# Replacements in a nanobody against a DUF1987 domain-containing protein

Target, a DUF1987 domain-containing protein from Bacteroidota (possibly one domain of it): MEELYIPGSDKTFTFNLKPGYIHIQGCSYPSNASVYFKPAHEWVKKYAEHPETVTILDCDFLCCDSSSARELTDLLHTLMKGINMAGKELKVRWRTDDDEDLLALAETIEERLNLRFEYYK

Starting nanobody: QVQLVESGGGLVQAGDSLRLSCAASGRTDSIYFVGWFRQAPGKERERVASIFISEGEIDYADSVKGRFTISRDNAKRTLYLQMNTLKPEDTAVYYCAAYDGYSKAYWGQGTQVTVSS

The two are predicted to dock like this:
Amino acid sequence: MEELYIPGSDKTFTFNLKPGYIHIQGCSYPSNASVYFKPAHEWVKKYAEHPETVTILDCDFLCCDSSSARELTDLLHTLMKGINMAGKELKVRWRTDDDEDLLALAETIEERLNLRFEYYK
Amino acid sequence: QVQLVESGGGLVQAGDSLRLSCAASGRTDSIYFVGWFRQAPGKERERVASIFISEGEIDYADSVKGRFTISRDNAKRTLYLQMNTLKPEDTAVYYCAAYDGYSKAYWGQGTQVTVSS
């Protein structure tokens, strides 16, 4: 599986998609989140067919609007399901930096997906 | 802390049926995914059947569709695999797996299924 780097802007995440290590960083509040997330969705769907033994998803966010949160939740759901079905492990790390909005978002995703994140600053 | 114990394996002939059981003990309230996997000698472990518990989504490997049925009994904390029309290609060690909310996988010790011609 080839690596994919999707450079972000002031309004979109930077995605660094590597087999076994996925890093998403920055702010995302674009007018059309589905367009910006599409290449990441396609990469994750293909990766999840034959994942590494352990995959780390590192969520290194500064801000995230509701449409981007929906796209992120779908991306994580695709990744989690494929990794579980392959009998492999997923570990999600989430940077909070004491940001109440980011923590609330993470907890919402955890509840929806029945998954627990490892938080860091 | 989840412990999984498989049972029901054995030696059978092609065309026979067999039912595997996986009894869970410990803290199972955070388990969101359960499944059966198998590993034949010299091959990689492969998924046979699985359930995403909240959605009730059941998935089967193509090689077992229409022959195997996964089910569970929450009251007994037990996962089942009904295996019908067994083939020599189904010969493997069958493992039960459960995933908790911290992405931790728990595995049983495995139960041998051998299907002779």
């Amino acid at each position: 599986m080839e690596e994919l780097y999707i450079p972000g802007s002031d309004k979109t995440f930077t995605f660094n998609l590597k087999p076994g290590y996925i890093h998403i960083q920055g702010c995302s509040y674009p007018s059309n989140a589905s367009v910006y997330f599409k290449p990441a969705h396609e990469w994750v769907k293909k990766y999840a067919e034959h994942p590494e033994t352990v995959t780390i998803l590192d969520c290194d966010f500064l801000c995230c609007d509701s449409s981007s949160a929906r796209e992120l939740t779908d991306l994580l759901h695709t990744l989690m399901k494929g990794i579980n079905m392959a009998g492999k492990e997923l570990k999600v790390r989430w940077r909070t930096d004491d940001d109440e909005d980011l923590l609330a978002l993470a907890e919402t995703i955890e509840e929806r997906l029945n998954l627990r994140f490892e938080y860091y600053k | 802390q989840v412990q999984l114990v498989e049972s029901g394996g054995g030696l059978v002939q092609a065309g026979d049926s067999l039912r595997l059981s996986c009894a869970a003990s410990g803290r199972t309230d955070s388990i969101y995914f359960v499944g059966w996997f198998r590993q034949a000698p010299g091959k990689e472990r492969e998924r046979v059947a699985s359930i995403f518990i909240s959605e009730g989504e059941i998935d089967y490997a193509d090689s077992v569709k229409g022959r195997f049925t996964i089910s569970r009994d929450n009251a007994k904390r037990t996962l089942y695999l009904q295996m019908n029309t067994l083939k020599p290609e189904d010969t493997a060690v069958y493992y039960c797996a459960a995933y908790d909310g911290y992405s931790k996988a728990y595995w049983g010790q495995g139960t041998q299924v051998t299907v002779s011609s």

All structures here are computed, so every effect on binding is a prediction and not a measurement.

## Mutant 1: Y99H

Binder Y99, in CDR3, rests against target N84, G87 and K88 and hydrogen-bonds to the backbone of the last two. The Y99H variant's predicted binding falls far below that of the starting design, which remains the running best.

Histidine keeps only the N84 packing and the K88 bond, while binder A105 gains a backbone hydrogen bond to target E89. The smaller ring may cover this loop less well.

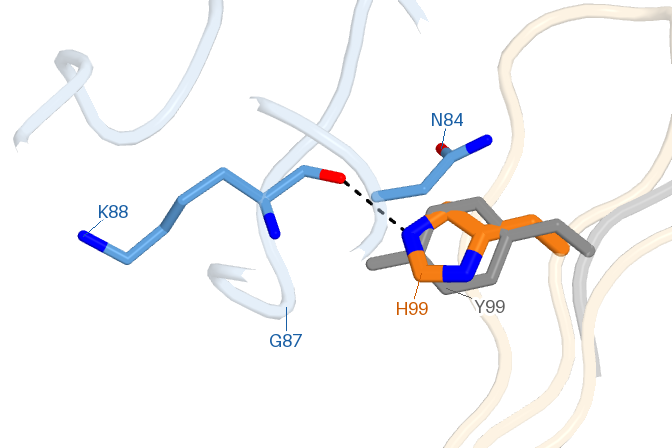
Y99H beside target N84, G87 and K88, with the old side chain gray, the new one orange and target residues blue. The close-ups each come from a single predicted structure, whose polar contacts are dashed; the text follows the consensus of the predictions, so the two can differ.

## Mutant 2: S103R

Binder S103, in CDR3, touches target L90 and hydrogen-bonds to its backbone. With S103R, the complex is predicted to form much less readily.

Arginine reaches target L90, K91 and L115 but loses that bond, and binder Y32 and S54 lose contacts with target L115 and N114, respectively. The site probably suits a small hydrogen-bonding side chain.

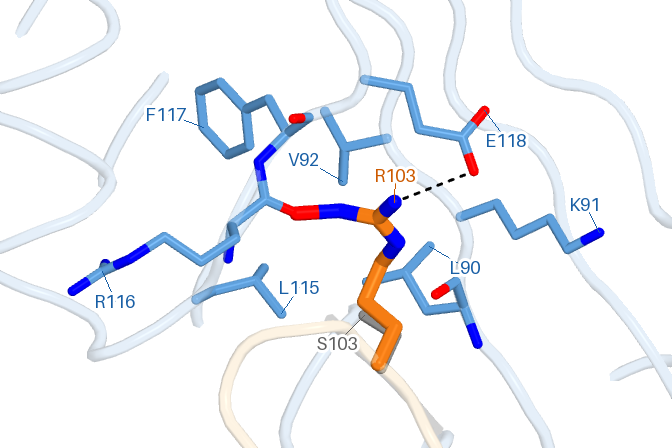
S103R with target L90, K91, L115 and nearby residues.

## Mutant 3: S50R and G101R

Binder S50, in CDR2, grazes target M85, while G101, in CDR3, shares a backbone-to-backbone hydrogen bond with target R116. With both arginines built in, the target is expected to find the binder a far looser partner.

No reliable bound arrangement emerges, so neither replacement can be singled out.

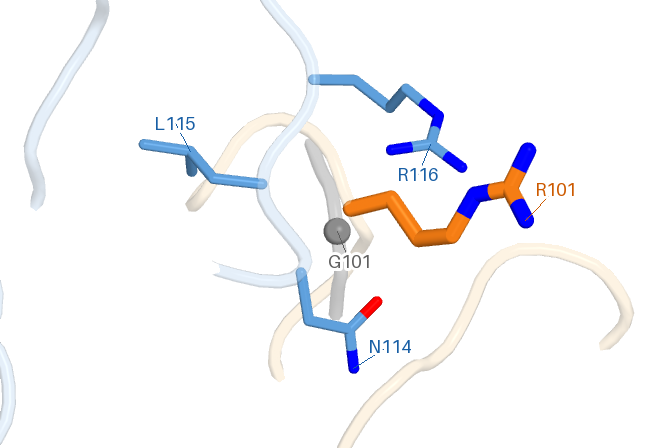
G101R near target N114, L115 and R116.

## Mutant 4: F52L

Binder F52, in CDR2, lies against the target helix at K81, N84 and M85. Versus the running best, F52L is predicted to bind far worse.

Leucine only brushes target H77 and M80, and binder S54 loses its hydrogen bond to target N114. A broad aromatic ring seems to span this helix better.

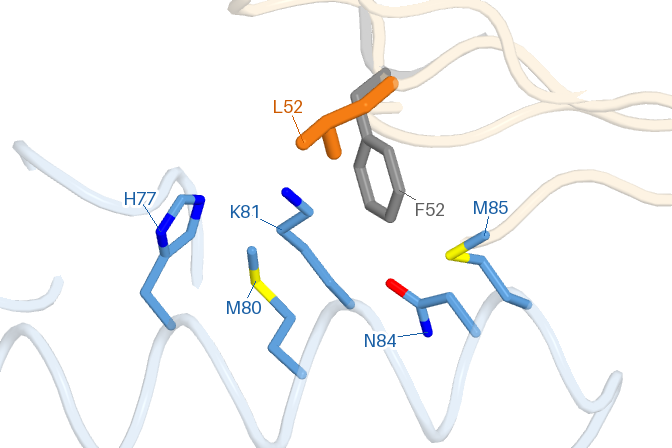
F52L with target H77, M80, K81, N84 and M85.

## Mutant 5: G101L

Binder G101 meets target R116 through its backbone. Predicted affinity for the G101L variant stays about the same, and the replacement is not kept.

Leucine preserves that bond and leans on target N114 and R116, and binder A105 bonds to target E89. Binder Y32, however, leaves target N114 and L115, perhaps cancelling the gains.

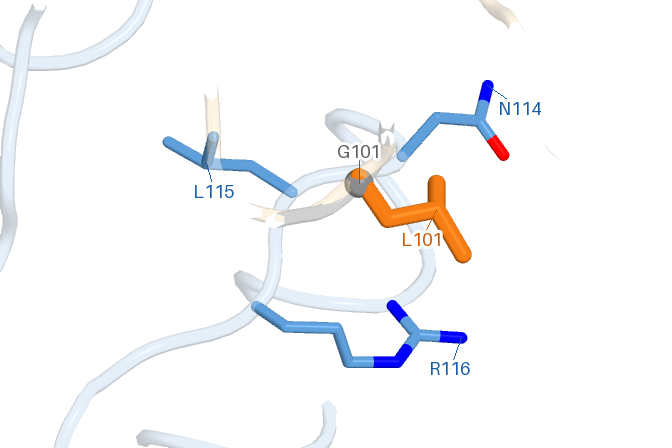
G101L near target N114, L115 and R116.

## Mutant 6: Y32W

Binder Y32, in CDR1, sits among target M80, N84, N114 and L115 and hydrogen-bonds to N84. The Y32W variant's modelled binding greatly underperforms the running best.

The binder cannot be placed with confidence. The larger ring may not fit, but there are no contacts to confirm this.

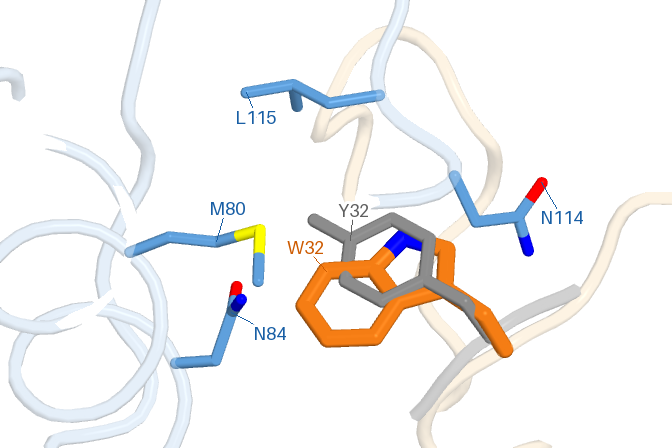
Y32W among target M80, N84, N114 and L115.

## Mutant 7: F33N and E55N

Binder F33, in CDR1, covers target N84 and M85, and E55, in CDR2, hydrogen-bonds to target H77. Once both become asparagine, the complex is expected to form far less readily.

The bound structure is uncertain. Losing nonpolar cover over M85 is a plausible cause, though the two effects cannot be separated.

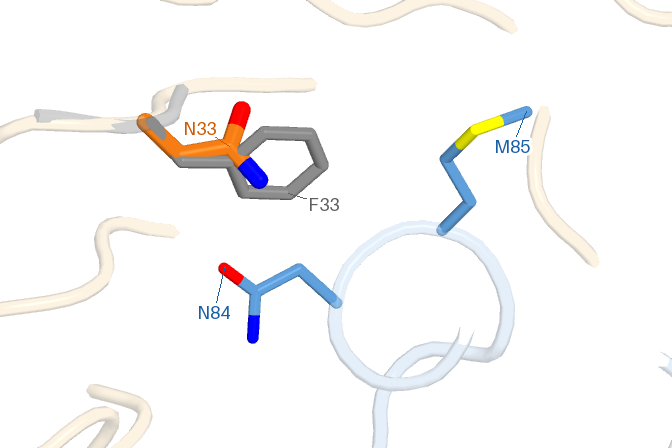
F33N beside target N84 and M85.

## Mutant 8: G101N

Binder G101 offers only its backbone bond to target R116. With G101N, the target is predicted to find the binder a tighter partner, and this becomes the running best.

The bond persists, binder A105 gains its backbone bond to target E89, and binder Y32 leaves target N114. The E89 bond also appears with G101L, without benefit, so the contacts do not fully explain the gain.

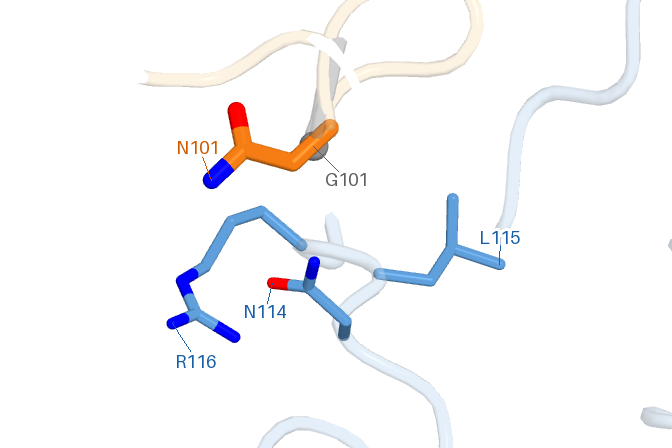
G101N near target N114, L115 and R116.

## Mutant 9: A105I

Binder A105, in CDR3, now both touches and bonds to target E89. Against the running best, A105I is computed to bind worse.

Isoleucine contacts target G87 and E89 but loses the backbone bond. Binder Y99 trades its bond to target G87 for bonds to the I83 and N84 backbone, and binder F37 reaches target A86. The branched side chain may shift CDR3 unfavorably in this background.

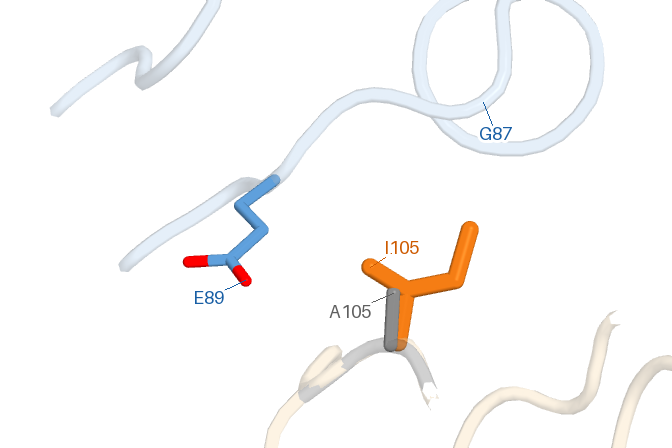
A105I beside target G87 and E89.

## Mutant 10: Y102E

Binder Y102, in CDR3, lies against target R116. Predicted affinity for the Y102E variant goes down.

Glutamate still touches R116 but forms no salt bridge. An aromatic face probably suits this arginine better than an opposite charge does.

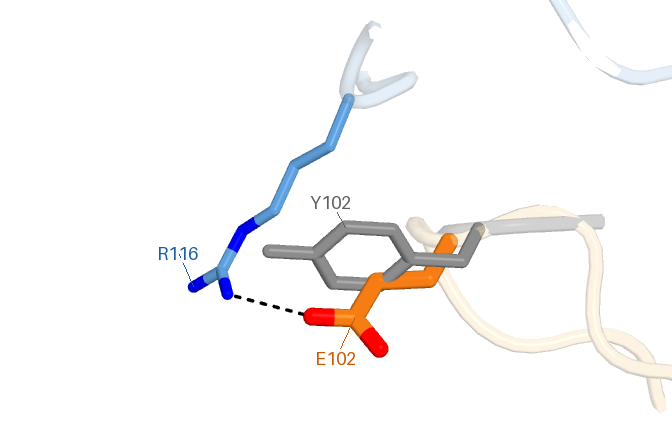
Y102E beside target R116.

## Mutant 11: Y99H and N101Y

Binder Y99 contacts target N84, G87 and K88, while N101 pairs with the backbone of target R116. This variant's predicted binding trails the running best by a wide margin.

Histidine loses the G87 bond and the K88 packing. Tyrosine keeps the backbone pairing and rests on target N114 and R116, and binder F37 meets target A86. The loss resembles that of Y99H alone, but the share due to N101Y is unknown.

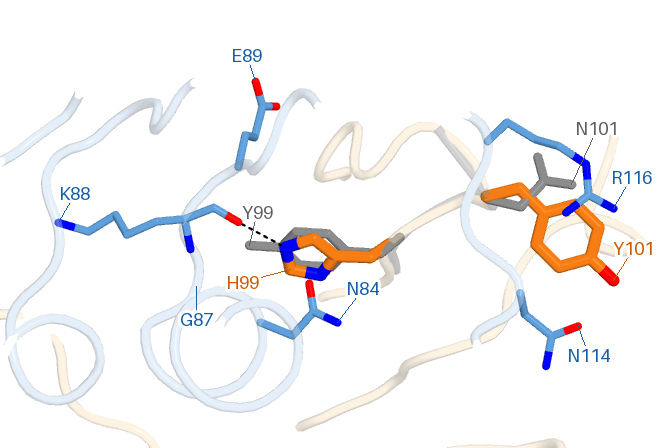
Y99H and N101Y with target N84, G87, K88, E89, N114 and R116.

## Mutant 12: Y32H

Binder Y32 now touches target M80 and N84, hydrogen-bonding to the latter. With Y32H, the modelled complex forms about as readily, and the running best is unchanged.

Histidine keeps M80 and swaps the N84 contacts for a bond to the backbone of target N114, apparently an even exchange.

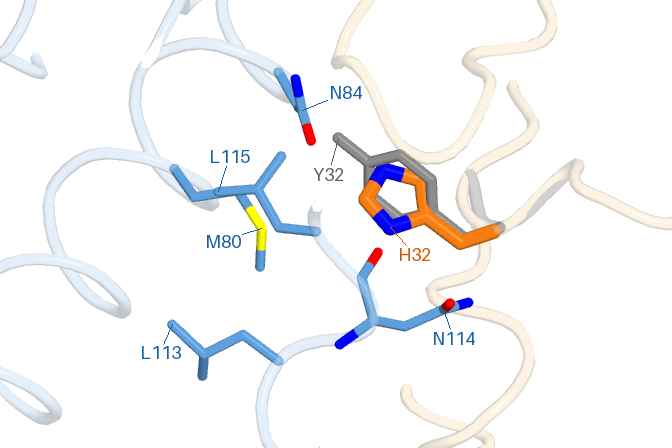
Y32H among target M80, N84, L113, N114 and L115.

## Mutant 13: Y99H and Y102W

Binder Y99 lies along target N84, G87 and K88, and Y102 against target R116. With both replaced, the target is expected to find the binder a tighter partner. The pair joins G101N in the running best.

Tryptophan spans target R116 and F117, while histidine touches N84 and G87 and keeps the K88 bond. Binder Y32 moves from target N84 to N114, and binder F37 gains target A86. Given the earlier Y99H results, the wider tryptophan ring is a likely contributor, but Y102W is never tested alone.

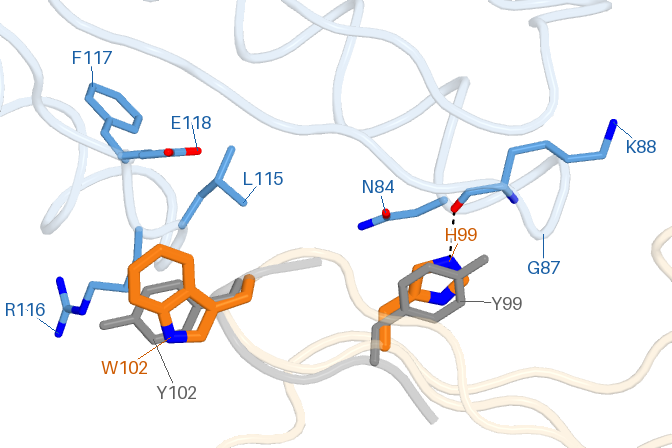
Y99H and Y102W with target N84, G87, K88, R116, F117 and nearby residues.

## Mutant 14: Y32T

Binder Y32 now rests only on target N114. Versus the running best, Y32T is predicted to bind better, and it is carried forward.

Threonine keeps that contact, while binder S54 loses its bond to N114. No new contact explains the gain; a compact side chain may fit more easily once the ring has little to touch.

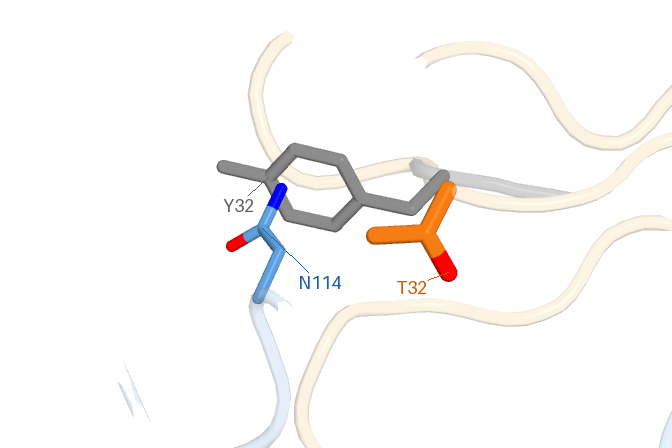
Y32T beside target N114.

## Mutant 15: F52K and W102D

Binder F52 by now only skims target N84, whereas W102 covers target R116 and F117. Computed affinity for the double variant drops sharply.

Lysine hydrogen-bonds to target H77, which loses its bond to binder E55. Aspartate forms a salt bridge with R116 but gives up the packing. The new polar contacts seem a poor trade for two aromatic rings, though neither replacement is isolated.

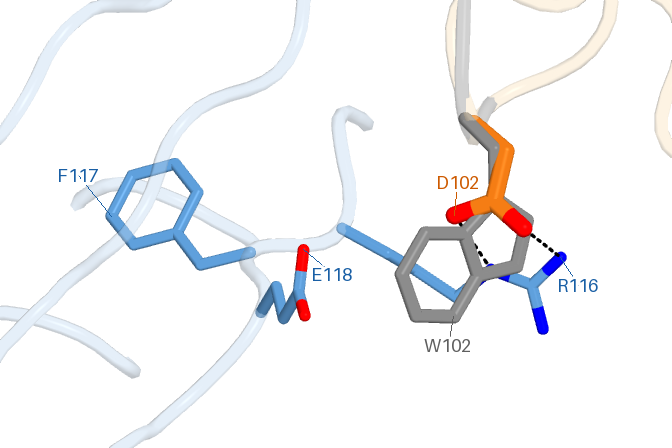
W102D near target R116, F117 and E118.

## Mutant 16: A105I

Binder A105 still touches target E89 and bonds to it through the backbone. In this background, the A105I variant's predicted binding parallels the running best, and alanine stays.

Isoleucine adds target G87 and this time keeps the E89 bond, which may be why it is tolerated. Binder S103 loses a hydrogen bond that it makes to target N84 in the running best.

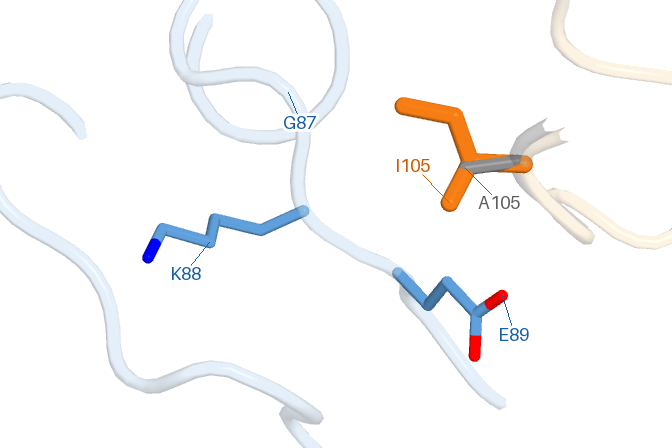
A105I beside target G87, K88 and E89.

## Mutant 17: H99Q and A105Y

Binder H99 touches target N84 and G87 and bonds to the K88 backbone, while A105 engages target E89. After both replacements, the complex is predicted to form far less readily.

Glutamine bonds to N84 and K88 but leaves G87. Tyrosine covers G87 and K88, bonds to the N84 backbone and keeps the E89 bond. Binder F37 loses target M85, and binder S103 its N84 bond, so the pair may crowd out more useful contacts.

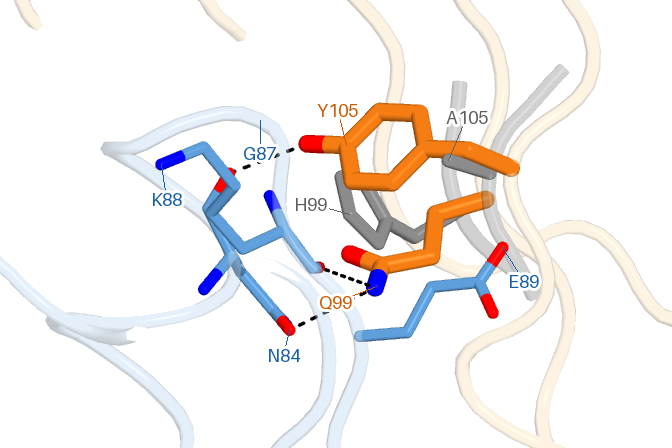
H99Q and A105Y with target N84, G87, K88 and E89.

## Mutant 18: S103P

Binder S103 touches target L90 and hydrogen-bonds to its backbone and to target N84. With S103P, the target is expected to find the binder a much looser partner.

Proline touches only target L115 and makes neither bond. Binder N101 gains a bond to target N114 but stops packing against R116, and binder W102 leaves target F117. As with arginine, losing the hydroxyl probably matters, and proline may also distort CDR3.

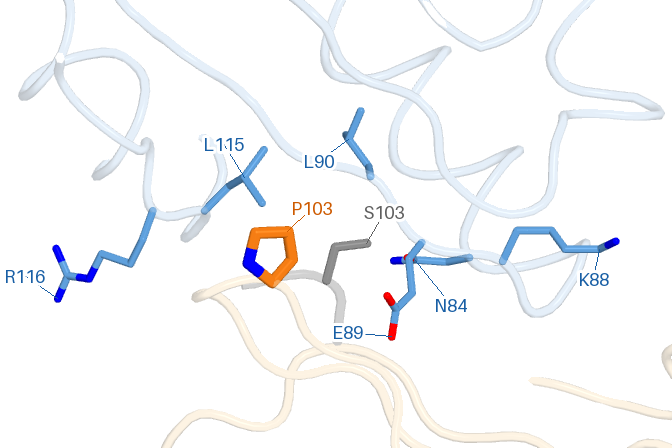
S103P with target N84, L90, L115, R116 and nearby residues.

## Mutant 19: K104R

Binder K104, in CDR3, makes only glancing contact with target E89. Versus the running best, K104R is predicted to bind about equally well and is not kept.

Arginine is just as peripheral, which likely explains the tie, although binder S103 loses its bond to target N84.

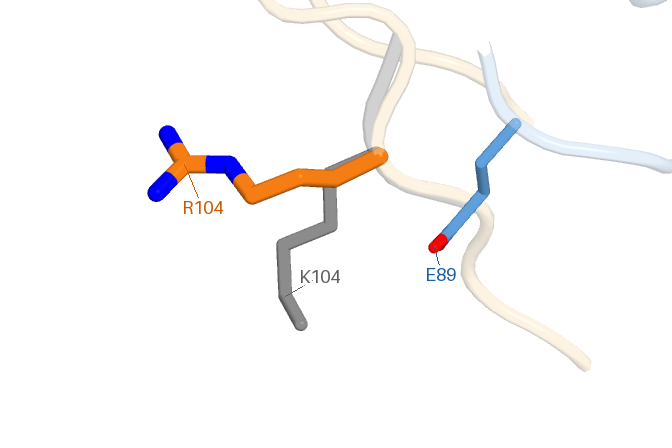
K104R beside target E89.

## The final design

The overall best is mutant 14, which carries Y32T, Y99H, G101N and Y102W. It is predicted to bind far better than the start, with a confidently modelled interface.

Final sequence: QVQLVESGGGLVQAGDSLRLSCAASGRTDSITFVGWFRQAPGKERERVASIFISEGEIDYADSVKGRFTISRDNAKRTLYLQMNTLKPEDTAVYYCAAHDNWSKAYWGQGTQVTVSS

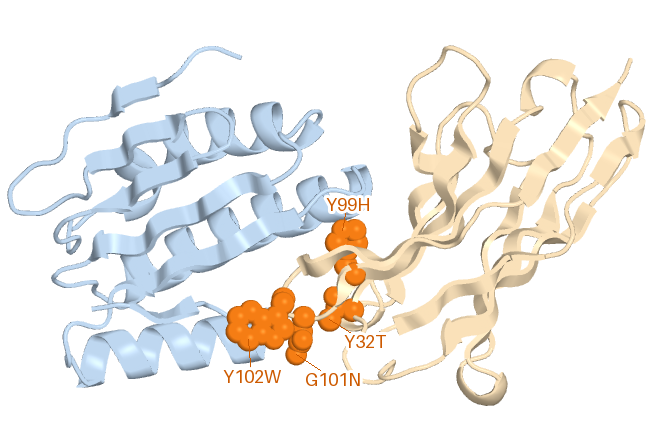
The whole final complex, with the target pale blue, the binder pale orange and side chains that differ from the start as orange spheres.

## What this target wants

The predictions favor a CDR3 that hydrogen-bonds along the target: binder 99 to target K88, 101 to R116, 103 to L90 and N84, and 105 to E89. In the binder, they favor asparagine at 101, a large aromatic at 102 to cover target R116 and F117, and serine at 103. Alanine suffices at 105, and histidine at 99 is favored only alongside W102. In that setting, a compact threonine suits binder 32.

The best model also retains binder F33, F37, R47 and D59 around target M85, and binder W107 on target G87. Binder E55 hydrogen-bonds to target H77, and binder E57 forms a salt bridge with target K81.

The predictions argue against tryptophan at binder 32, leucine at 52, acids at 102, and arginine or proline at 103. Extra contacts tend to bring little when they displace existing ones, and a replacement is worth retesting once its neighbors change.